# Reshaping an antibody Fv on a lysine-rich face of staphylococcal RecQ

The surface covered here is a mostly helical patch with two characters. One part is rich in lysine and polar groups, and the other offers leucine, isoleucine, tyrosine and histidine side chains. It belongs to the ATP-dependent DNA helicase RecQ from Staphylococcus, and the sequence used may be one domain of the full protein. The binder is an antibody Fv, with a heavy chain (HC) and a light chain (LC).

Structures and binding effects alike were computed with a model; nothing was measured in the lab.

Target sequence: MILQLKKLLSNEVEVFTTPFKQKATEKVFINTVEGVDRVLFSQLVEVRKKLSDKLTIAPVSIFSDYTLEEFAKRKPASKQDMINIDGVGSYKLKHYCPAFLETIQNYKAKV

Starting Fv, both chains: VH: QVQLVQSGAELKKPGASVKLSCKASGYTFTKSDISWVKQATGQGLEWIGEIPILALVPYYNEKFKGRATLTADKSTSTAYMELRSLRSEDSAVYFCARSTPDSPLDIWGTGTTVTVSS VL: DIQMTQSPSSLSASVGDRVTITCKASDHLLGVLAWYQQKPGQAPRLLISGASKLQTGVPSRFSGSGTGKDYTLTISSLQPEDFATYYCQQDVSIPDTFGGGTKVEIK

Folding the sequences together gives this model.
Amino acid sequence: MILQLKKLLSNEVEVFTTPFKQKATEKVFINTVEGVDRVLFSQLVEVRKKLSDKLTIAPVSIFSDYTLEEFAKRKPASKQDMINIDGVGSYKLKHYCPAFLETIQNYKAKV
Amino acid sequence: QVQLVQSGAELKKPGASVKLSCKASGYTFTKSDISWVKQATGQGLEWIGEIPILALVPYYNEKFKGRATLTADKSTSTAYMELRSLRSEDSAVYFCARSTPDSPLDIWGTGTTVTVSS
Amino acid sequence: DIQMTQSPSSLSASVGDRVTITCKASDHLLGVLAWYQQKPGQAPRLLISGASKLQTGVPSRFSGSGTGKDYTLTISSLQPEDFATYYCQQDVSIPDTFGGGTKVEIK
């Protein structure tokens, strides 16, 4: 199922109801509300697409949308931060995480 | 039963290329990565790279990326390493080794000796 | 690249001795570390994965421990067949890197 995160547009209520498997809502530019940074999430989806195309595997085999949402929410700065996020095991940490950490670092430096 | 059988010793001159083979048997080849490891005489171990067999898109140690090429043939369960522009310091034993998502290098080939001399 | 510093580089020990080999990494390994044994003329043999998981067929006198940057291989009672060179390896970051080796010799 393509549970597009775009369906959960902007909703502070969602932050209070389910700490797992939820999408942050986005009204105008609500990056100050606890939840998923949708701009960063978009960039992480593009990183996943580049990797999945290069490796000729399904995008979900890199990381699920849920894991990318956690990256956009928690903005891990290191492999130590990454390994604590659901869906990140040692193989993915070694092979995939560097591209995502770089993107997060660059994103944070812009703001 | 699970094994990696490597090709025989090679004697090469500087500037030549060598292509080493590593034939897997006793397990599902496509469920693994094959890594290549260099050991010069009396020296430690140096990782050259690995190739995930399913995707066939290798990862390299940058030290070797301009000269090493990792490939594999799923139909013959054989991995290959080509090393170009050989130098005397490339003289070493070259091992192939298997890894899986659950285990690091758990099965090793017997090694192929490459000697590069003028 | 993550540098792996193994110590000692060599040691002499007697059968029955407790042997400890250390491996220090330049960055956190998150427990993703392996230990190998190599005898002359042979390929390395995996002893321990994940810092502490003993591989099938490896004697229980071998054990591994450690977290972060500091890891240890212990042989609780050295046997004649344990005289070999031992290597640690990090598998958390590309390129994979090995320690320089510890040669365990008969005293």

Numbering is sequential along each chain, not an antibody scheme. Residues without an HC or LC label belong to the target.

In the starting model, Lys94 was the most heavily engaged target residue. HC Glu50, LC Asp91 and LC Asp96 all formed salt bridges with it, and LC Ile94 lay against it. HC Glu50 and HC Tyr59 contacted His95, while HC Ala55 and HC Val57 covered Leu55. On the light-chain side, LC His28 and LC Leu30 met Gln80, LC Leu30 also reached Lys79 and Ile83, LC Val32 touched Ser90, and the backbone of LC Val92 hydrogen-bonded to Lys79.

Each mutant below was compared with the template, meaning the best design up to that point.

## 1. LC V92D

This replacement in CDR-L3 was predicted to destabilize the complex strongly, so the template stayed as it was. LC Val92 had used its backbone to hydrogen-bond to Lys79. The model gave no reliable placement for the new Asp, so the fate of that bond is unclear. An acid near a lysine might have been expected to help, so simple charge pairing does not explain the result.

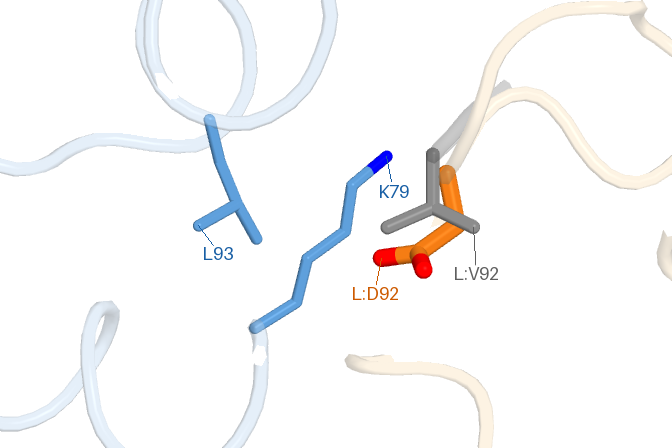
Close-up of LC V92D with target residues Lys79 and Leu93; the old side chain is gray, the new one orange and the target's residues blue. Each close-up shows one of several predicted models, with close polar atoms joined by dashes; the text goes by what most predictions agree on, which may be fewer bonds.

## 2. LC D91P

Computed binding went down with Pro at LC position 91, and the replacement was dropped. The original Asp lay against Lys94 and formed a salt bridge with it. Proline has no charge to offer a lysine, and it also restricts the backbone. Either property could have contributed, but the position of the new residue was too uncertain to tell them apart.

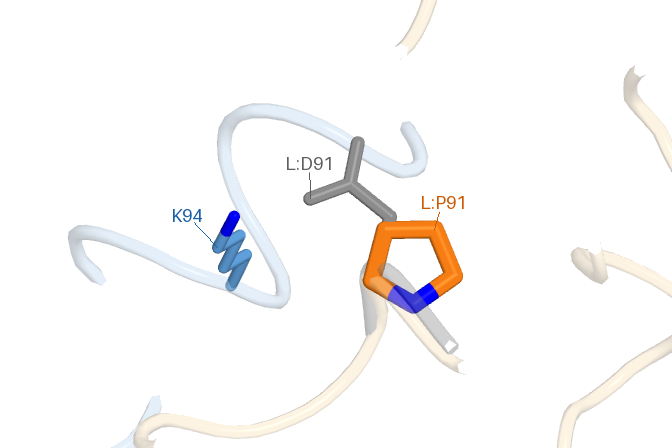
Close-up of LC D91P with target residue Lys94.

## 3. HC Y59S

The predicted effect of this CDR-H2 replacement was negative, and the template was kept. HC Tyr59 had rested its large aromatic side chain against His95. Serine is small and polar, so it probably could not cover the same area. Its modelled position was not dependable enough to show what replaced that contact.

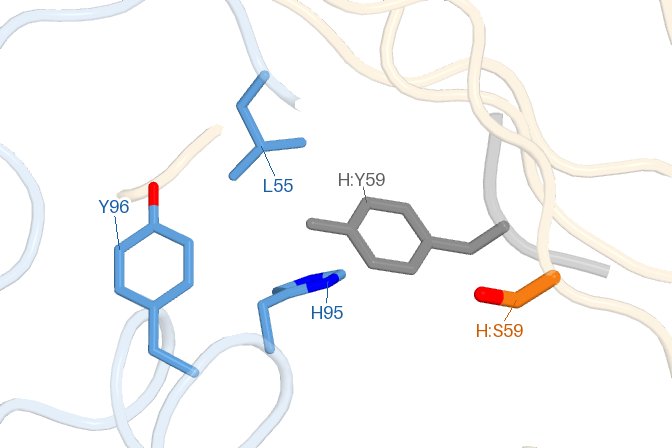
Close-up of HC Y59S with target residues Leu55, His95 and Tyr96.

## 4. LC D91N

Predicted binding was essentially unchanged by this replacement, which was not carried forward. Asn is close to Asp in size but has no charge, so the salt bridge to Lys94 was gone and only a slight contact remained. The likely reason for the small effect is that HC Glu50 and LC Asp96 still supplied negative charge to the same lysine.

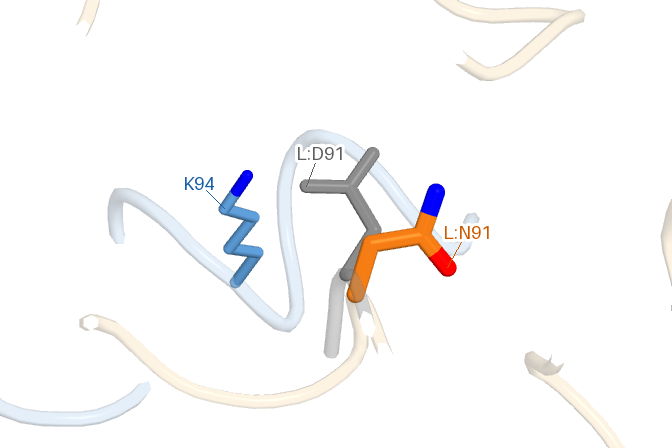
Close-up of LC D91N with target residue Lys94.

## 5. LC S93R

This mutant scored far below the template and was set aside. LC Ser93 made only light contact with Lys79 and Lys94. Arg is much larger and carries the same positive charge as both lysines, so crowding and repulsion are plausible causes. That remains an inference, because the model could not place the Arg with confidence.

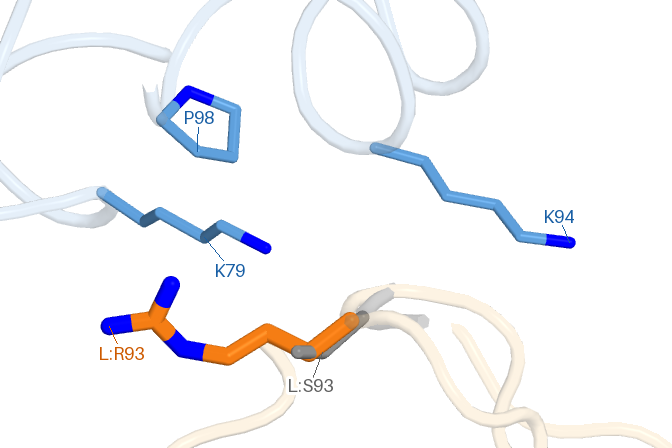
Close-up of LC S93R, with the mutant laid onto the earlier design's pose, and target residues Lys79, Lys94 and Pro98.

## 6. HC V57A

Trimming HC Val57 to Ala left computed binding about level, and the template kept its Val. The Val had covered Leu55, whereas the smaller Ala met it only lightly. A contact between LC Leu30 and Ile83 also disappeared from the model. The hydrophobic contact made by Val57 therefore seems to have contributed little that the complex could not spare.

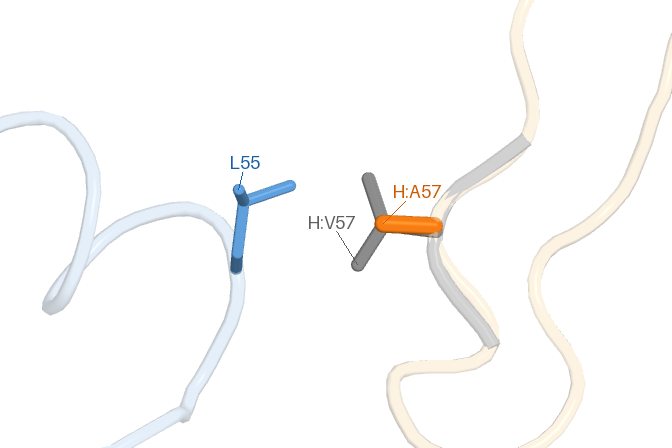
Close-up of HC V57A, with the old binder laid onto the new pose, and target residue Leu55.

## 7. LC I94N

Predicted binding was sharply reduced by this CDR-L3 replacement, and the template did not change. LC Ile94 had lain against Lys94, whose side chain has a long hydrocarbon stretch before its charged end. Asn is polar and offers much less greasy surface, which may be why it suited the spot poorly. No trustworthy position emerged for it.

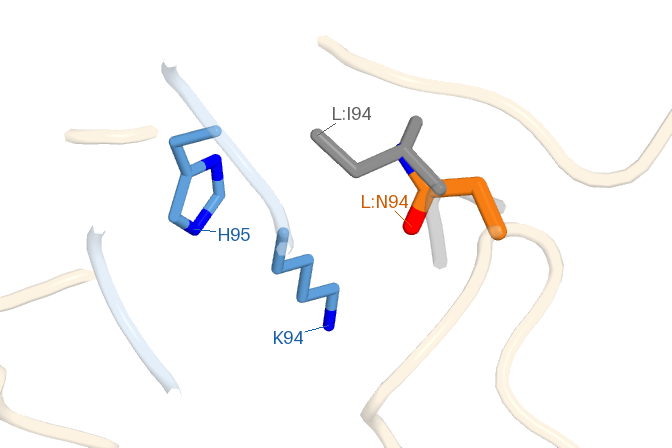
Close-up of LC I94N with target residues Lys94 and His95.

## 8. HC P52D

With Asp in place of HC Pro52, the mutant scored below the template and was rejected. The Pro had made only a slight contact with Tyr91. Asp brings a negative charge and lacks proline's rigid ring, and either change might have disturbed this part of CDR-H2. The contacts do not decide between them, since the Asp could not be placed reliably.

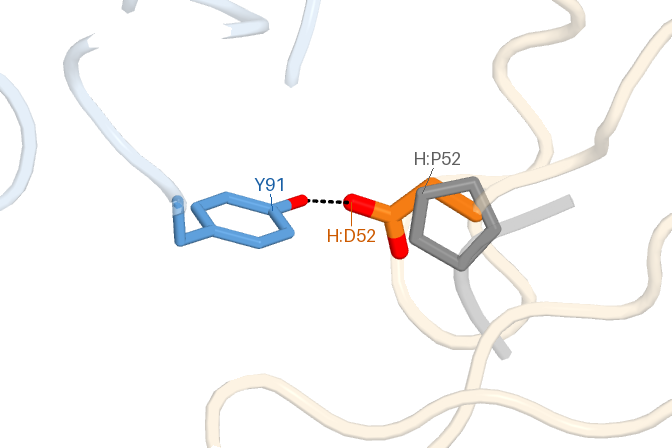
Close-up of HC P52D with target residue Tyr91.

## 9. LC S93P

Proline at LC position 93 was predicted to destabilize the complex by a wide margin, so Ser stayed in the template. As noted for S93R, the Ser itself touched Lys79 and Lys94 only lightly. Pro is uncharged, so repulsion from the lysines cannot be the reason here. Its restricted backbone may have been a poor match for the loop, though its modelled placement was uncertain.

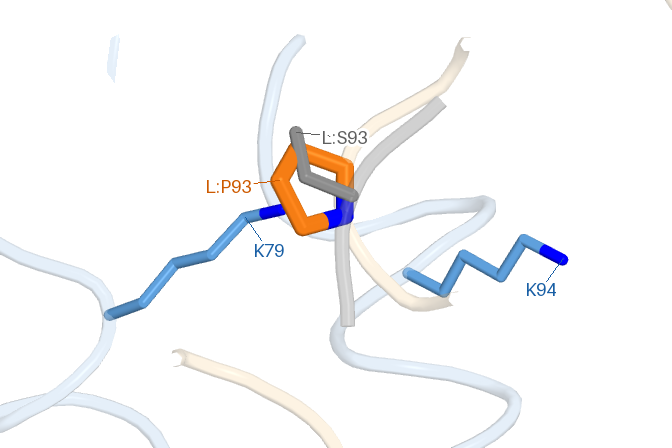
Close-up of LC S93P, with the mutant laid onto the earlier design's pose, and target residues Lys79 and Lys94.

## 10. LC I94Y

Computed binding dropped heavily with Tyr at this position, and Ile was retained. Tyr offers plenty of surface, unlike the Asn tried earlier, but it is considerably bulkier than Ile. The two results together suggest that the place beside Lys94 suits a medium-sized aliphatic side chain. The Tyr had no well-defined position, so a clash can only be suspected.

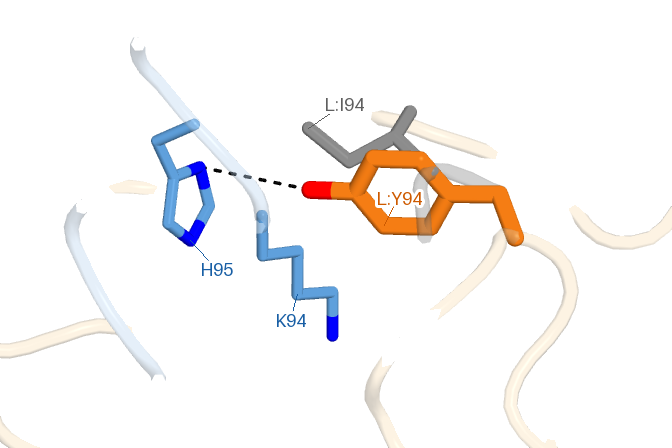
Close-up of LC I94Y with target residues Lys94 and His95.

## 11. HC D33L

The predicted effect of this CDR-H1 replacement was close to neutral, and the template was not updated. HC Asp33 had only grazed Tyr91 and His95. The new Leu lay more fully against Tyr91, and HC Pro101 also came into contact with that tyrosine. The added hydrophobic contact brought no computed gain, and the contacts do not show what offset it.

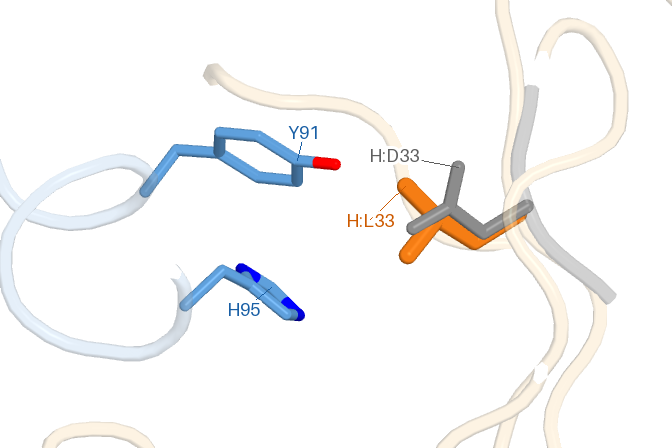
Close-up of HC D33L with target residues Tyr91 and His95.

## 12. LC H28R

Replacing LC His28 with Arg reduced predicted binding, and His remained in the template. The His had sat against Gln80, an uncharged polar residue. Arg is longer and positively charged, and with Lys79 next to Gln80 in the sequence, the extra charge may have been unwelcome. The model was not sure where the Arg went.

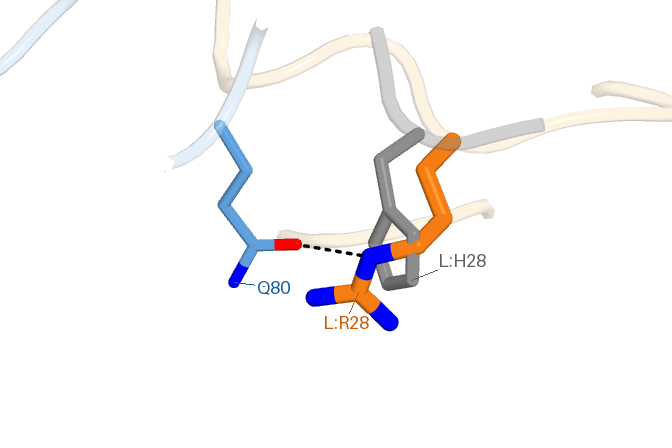
Close-up of LC H28R with target residue Gln80.

## 13. HC E50V

This mutant scored far below the template, which kept its Glu. HC Glu50 had formed a salt bridge with Lys94 and a hydrogen bond to His95, besides lying against the latter. Val can provide neither the charge nor the hydrogen bond, and that loss is the likeliest reason for the large drop. Its own placement was poorly defined.

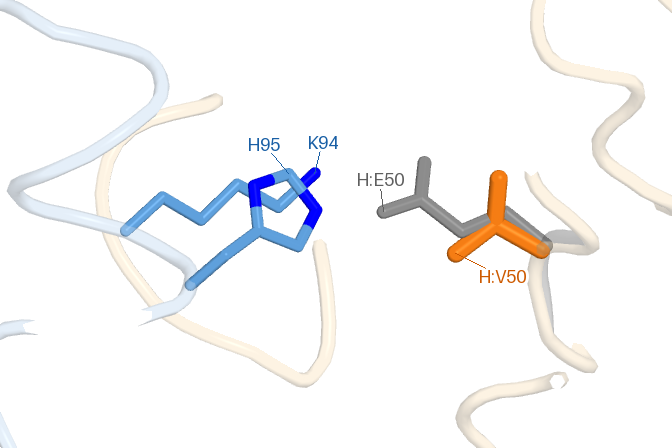
Close-up of HC E50V, with the mutant laid onto the earlier design's pose, and target residues Lys94 and His95.

## 14. HC A55M

Computed binding fell when HC Ala55 became Met, and the replacement was not kept. The Ala had made a compact contact with Leu55. Met is also hydrophobic, so a mismatch in character is unlikely; its greater length is the more plausible problem. The model offered no clear position for it.

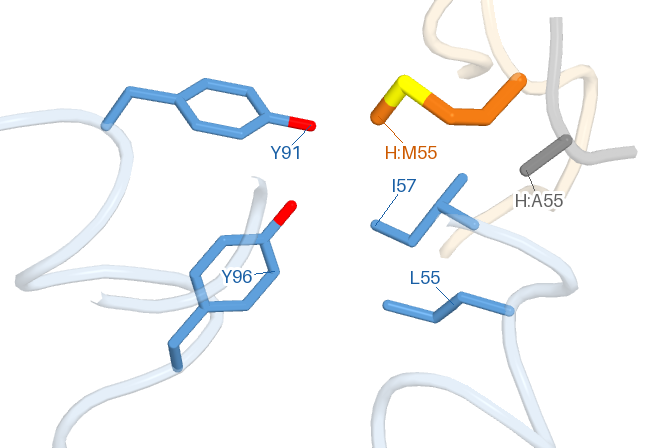
Close-up of HC A55M with target residues Leu55, Ile57, Tyr91 and Tyr96.

## 15. HC A55G

Glycine at the same position was predicted to stabilize the complex by a large margin, and A55G became part of the template. The Ala contact with Leu55 was replaced by a hydrogen bond from the Gly backbone to Thr56. Elsewhere, HC Leu54 now covered Ile57 and HC Pro101 met Tyr91, while LC Leu30 lost Ile83. Removing the side chain may have let the loop sit closer to the target.

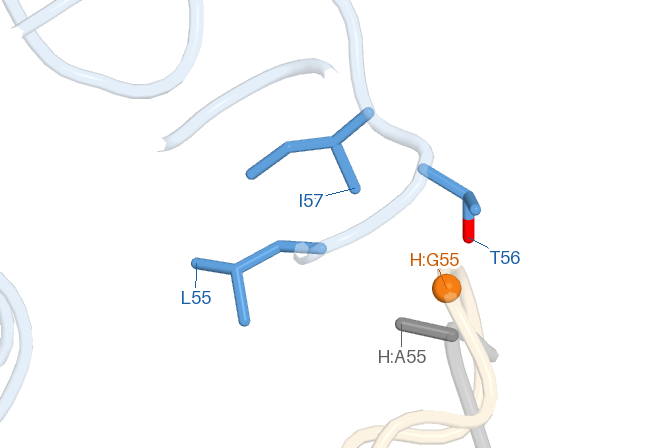
Close-up of HC A55G with target residues Leu55, Thr56 and Ile57.

## 16. HC P101R

Added to the A55G template, this CDR-H3 replacement improved predicted binding, and it too was carried forward. Contact with Tyr91 was kept, now through Arg instead of Pro. The Arg also lay near Lys92, a like charge that would normally count against it. Its long side chain may interact well with the tyrosine ring, but the listed contacts do not fully account for the gain.

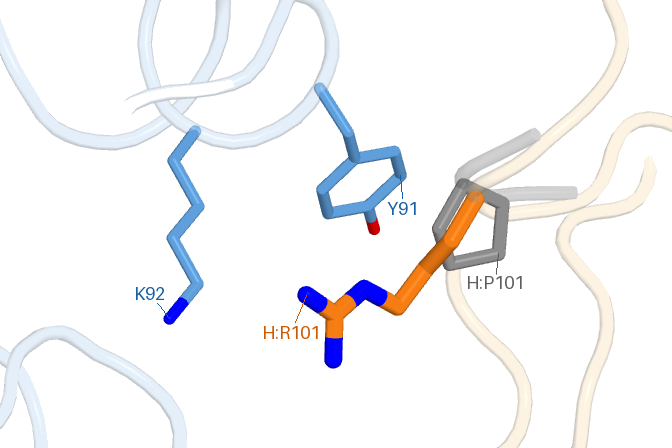
Close-up of HC P101R with target residues Tyr91 and Lys92.

## 17. HC Y59H

Predicted binding was greatly reduced by His at HC position 59, so the template, now carrying A55G and P101R, kept its Tyr. The firm contact with His95 shrank to light touches on Leu55 and His95. His is aromatic too, but smaller than Tyr. Taken with the earlier Ser result, this suggests that an aromatic ring alone is not enough here.

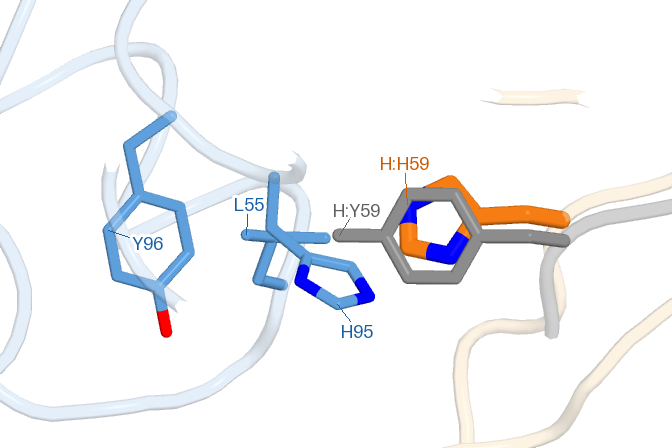
Close-up of HC Y59H with target residues Leu55, His95 and Tyr96.

## 18. HC T100L

Leu at HC position 100 scored about level with the template and was not adopted. The Thr had only brushed Tyr91, and the Leu had no steady contact with the target. Nearby, HC Asp102 gained hydrogen bonds to both the side chain and the backbone of Ser90, and the HC Gly55 backbone bonded to Thr56. Those apparent gains did not raise the computed result, and the contacts do not say why.

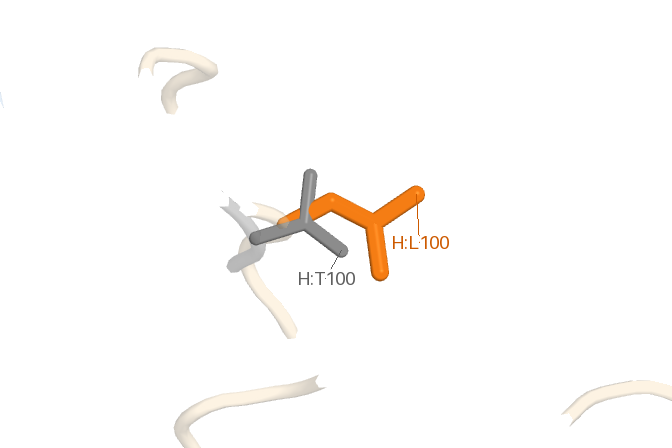
Close-up of HC T100L; no target residue is close enough to be drawn.

## The best design, and what this target wants

The best design carried two replacements, HC A55G and HC P101R, and was predicted to bind far better than the starting Fv. Its modelled interface was only moderately confident.

Final Fv, both chains: VH: QVQLVQSGAELKKPGASVKLSCKASGYTFTKSDISWVKQATGQGLEWIGEIPILGLVPYYNEKFKGRATLTADKSTSTAYMELRSLRSEDSAVYFCARSTRDSPLDIWGTGTTVTVSS VL: DIQMTQSPSSLSASVGDRVTITCKASDHLLGVLAWYQQKPGQAPRLLISGASKLQTGVPSRFSGSGTGKDYTLTISSLQPEDFATYYCQQDVSIPDTFGGGTKVEIK

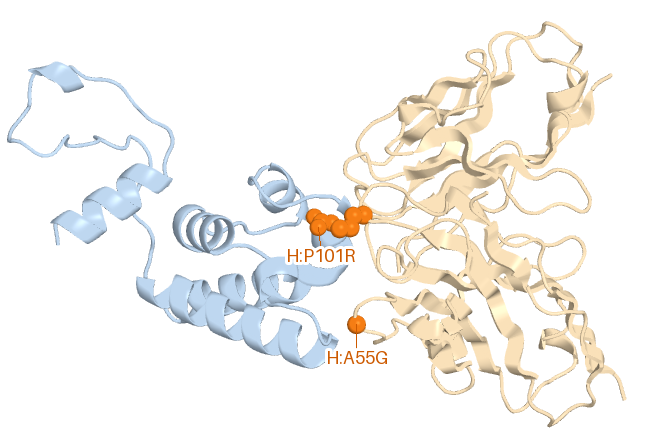
The whole final complex, with the target in pale blue, the binder in pale orange and the side chains that differ from the start as orange spheres.

The predictions favored negative charge around Lys94. HC Glu50 looked like the key supplier, since Val there was very costly, although only that one alternative was tried. LC Asp91 tolerated the loss of its charge in Asn but not the change to Pro. LC Asp96 also paired with Lys94 but was never varied.

Beside that lysine, LC position 94 favored Ile over both polar Asn and bulky Tyr. LC Ser93 was best left alone, as Arg and Pro were both very unfavorable despite the light contact made by Ser. LC Val92 was better than Asp, and LC His28 better than Arg.

On the heavy chain, position 59 called for Tyr against His95, with neither Ser nor His an adequate substitute. Position 55 favored the smallest residue: Gly was better than Ala, and Met was worse. Position 101 favored Arg over Pro near Tyr91, despite neighboring Lys92. Pro52 was preferred to Asp.

HC positions 33, 57 and 100 were more forgiving, each tolerating the single replacement tried. The results at 33 and 100 also carry a caution: extra modelled contacts did not by themselves improve predicted binding. For this surface, the predictions favor keeping the acidic grip on Lys94, the Tyr on His95 and a slim CDR-H2 loop over Leu55 and Thr56, while avoiding bulk or added positive charge in the light-chain loops near Lys79 and Lys94.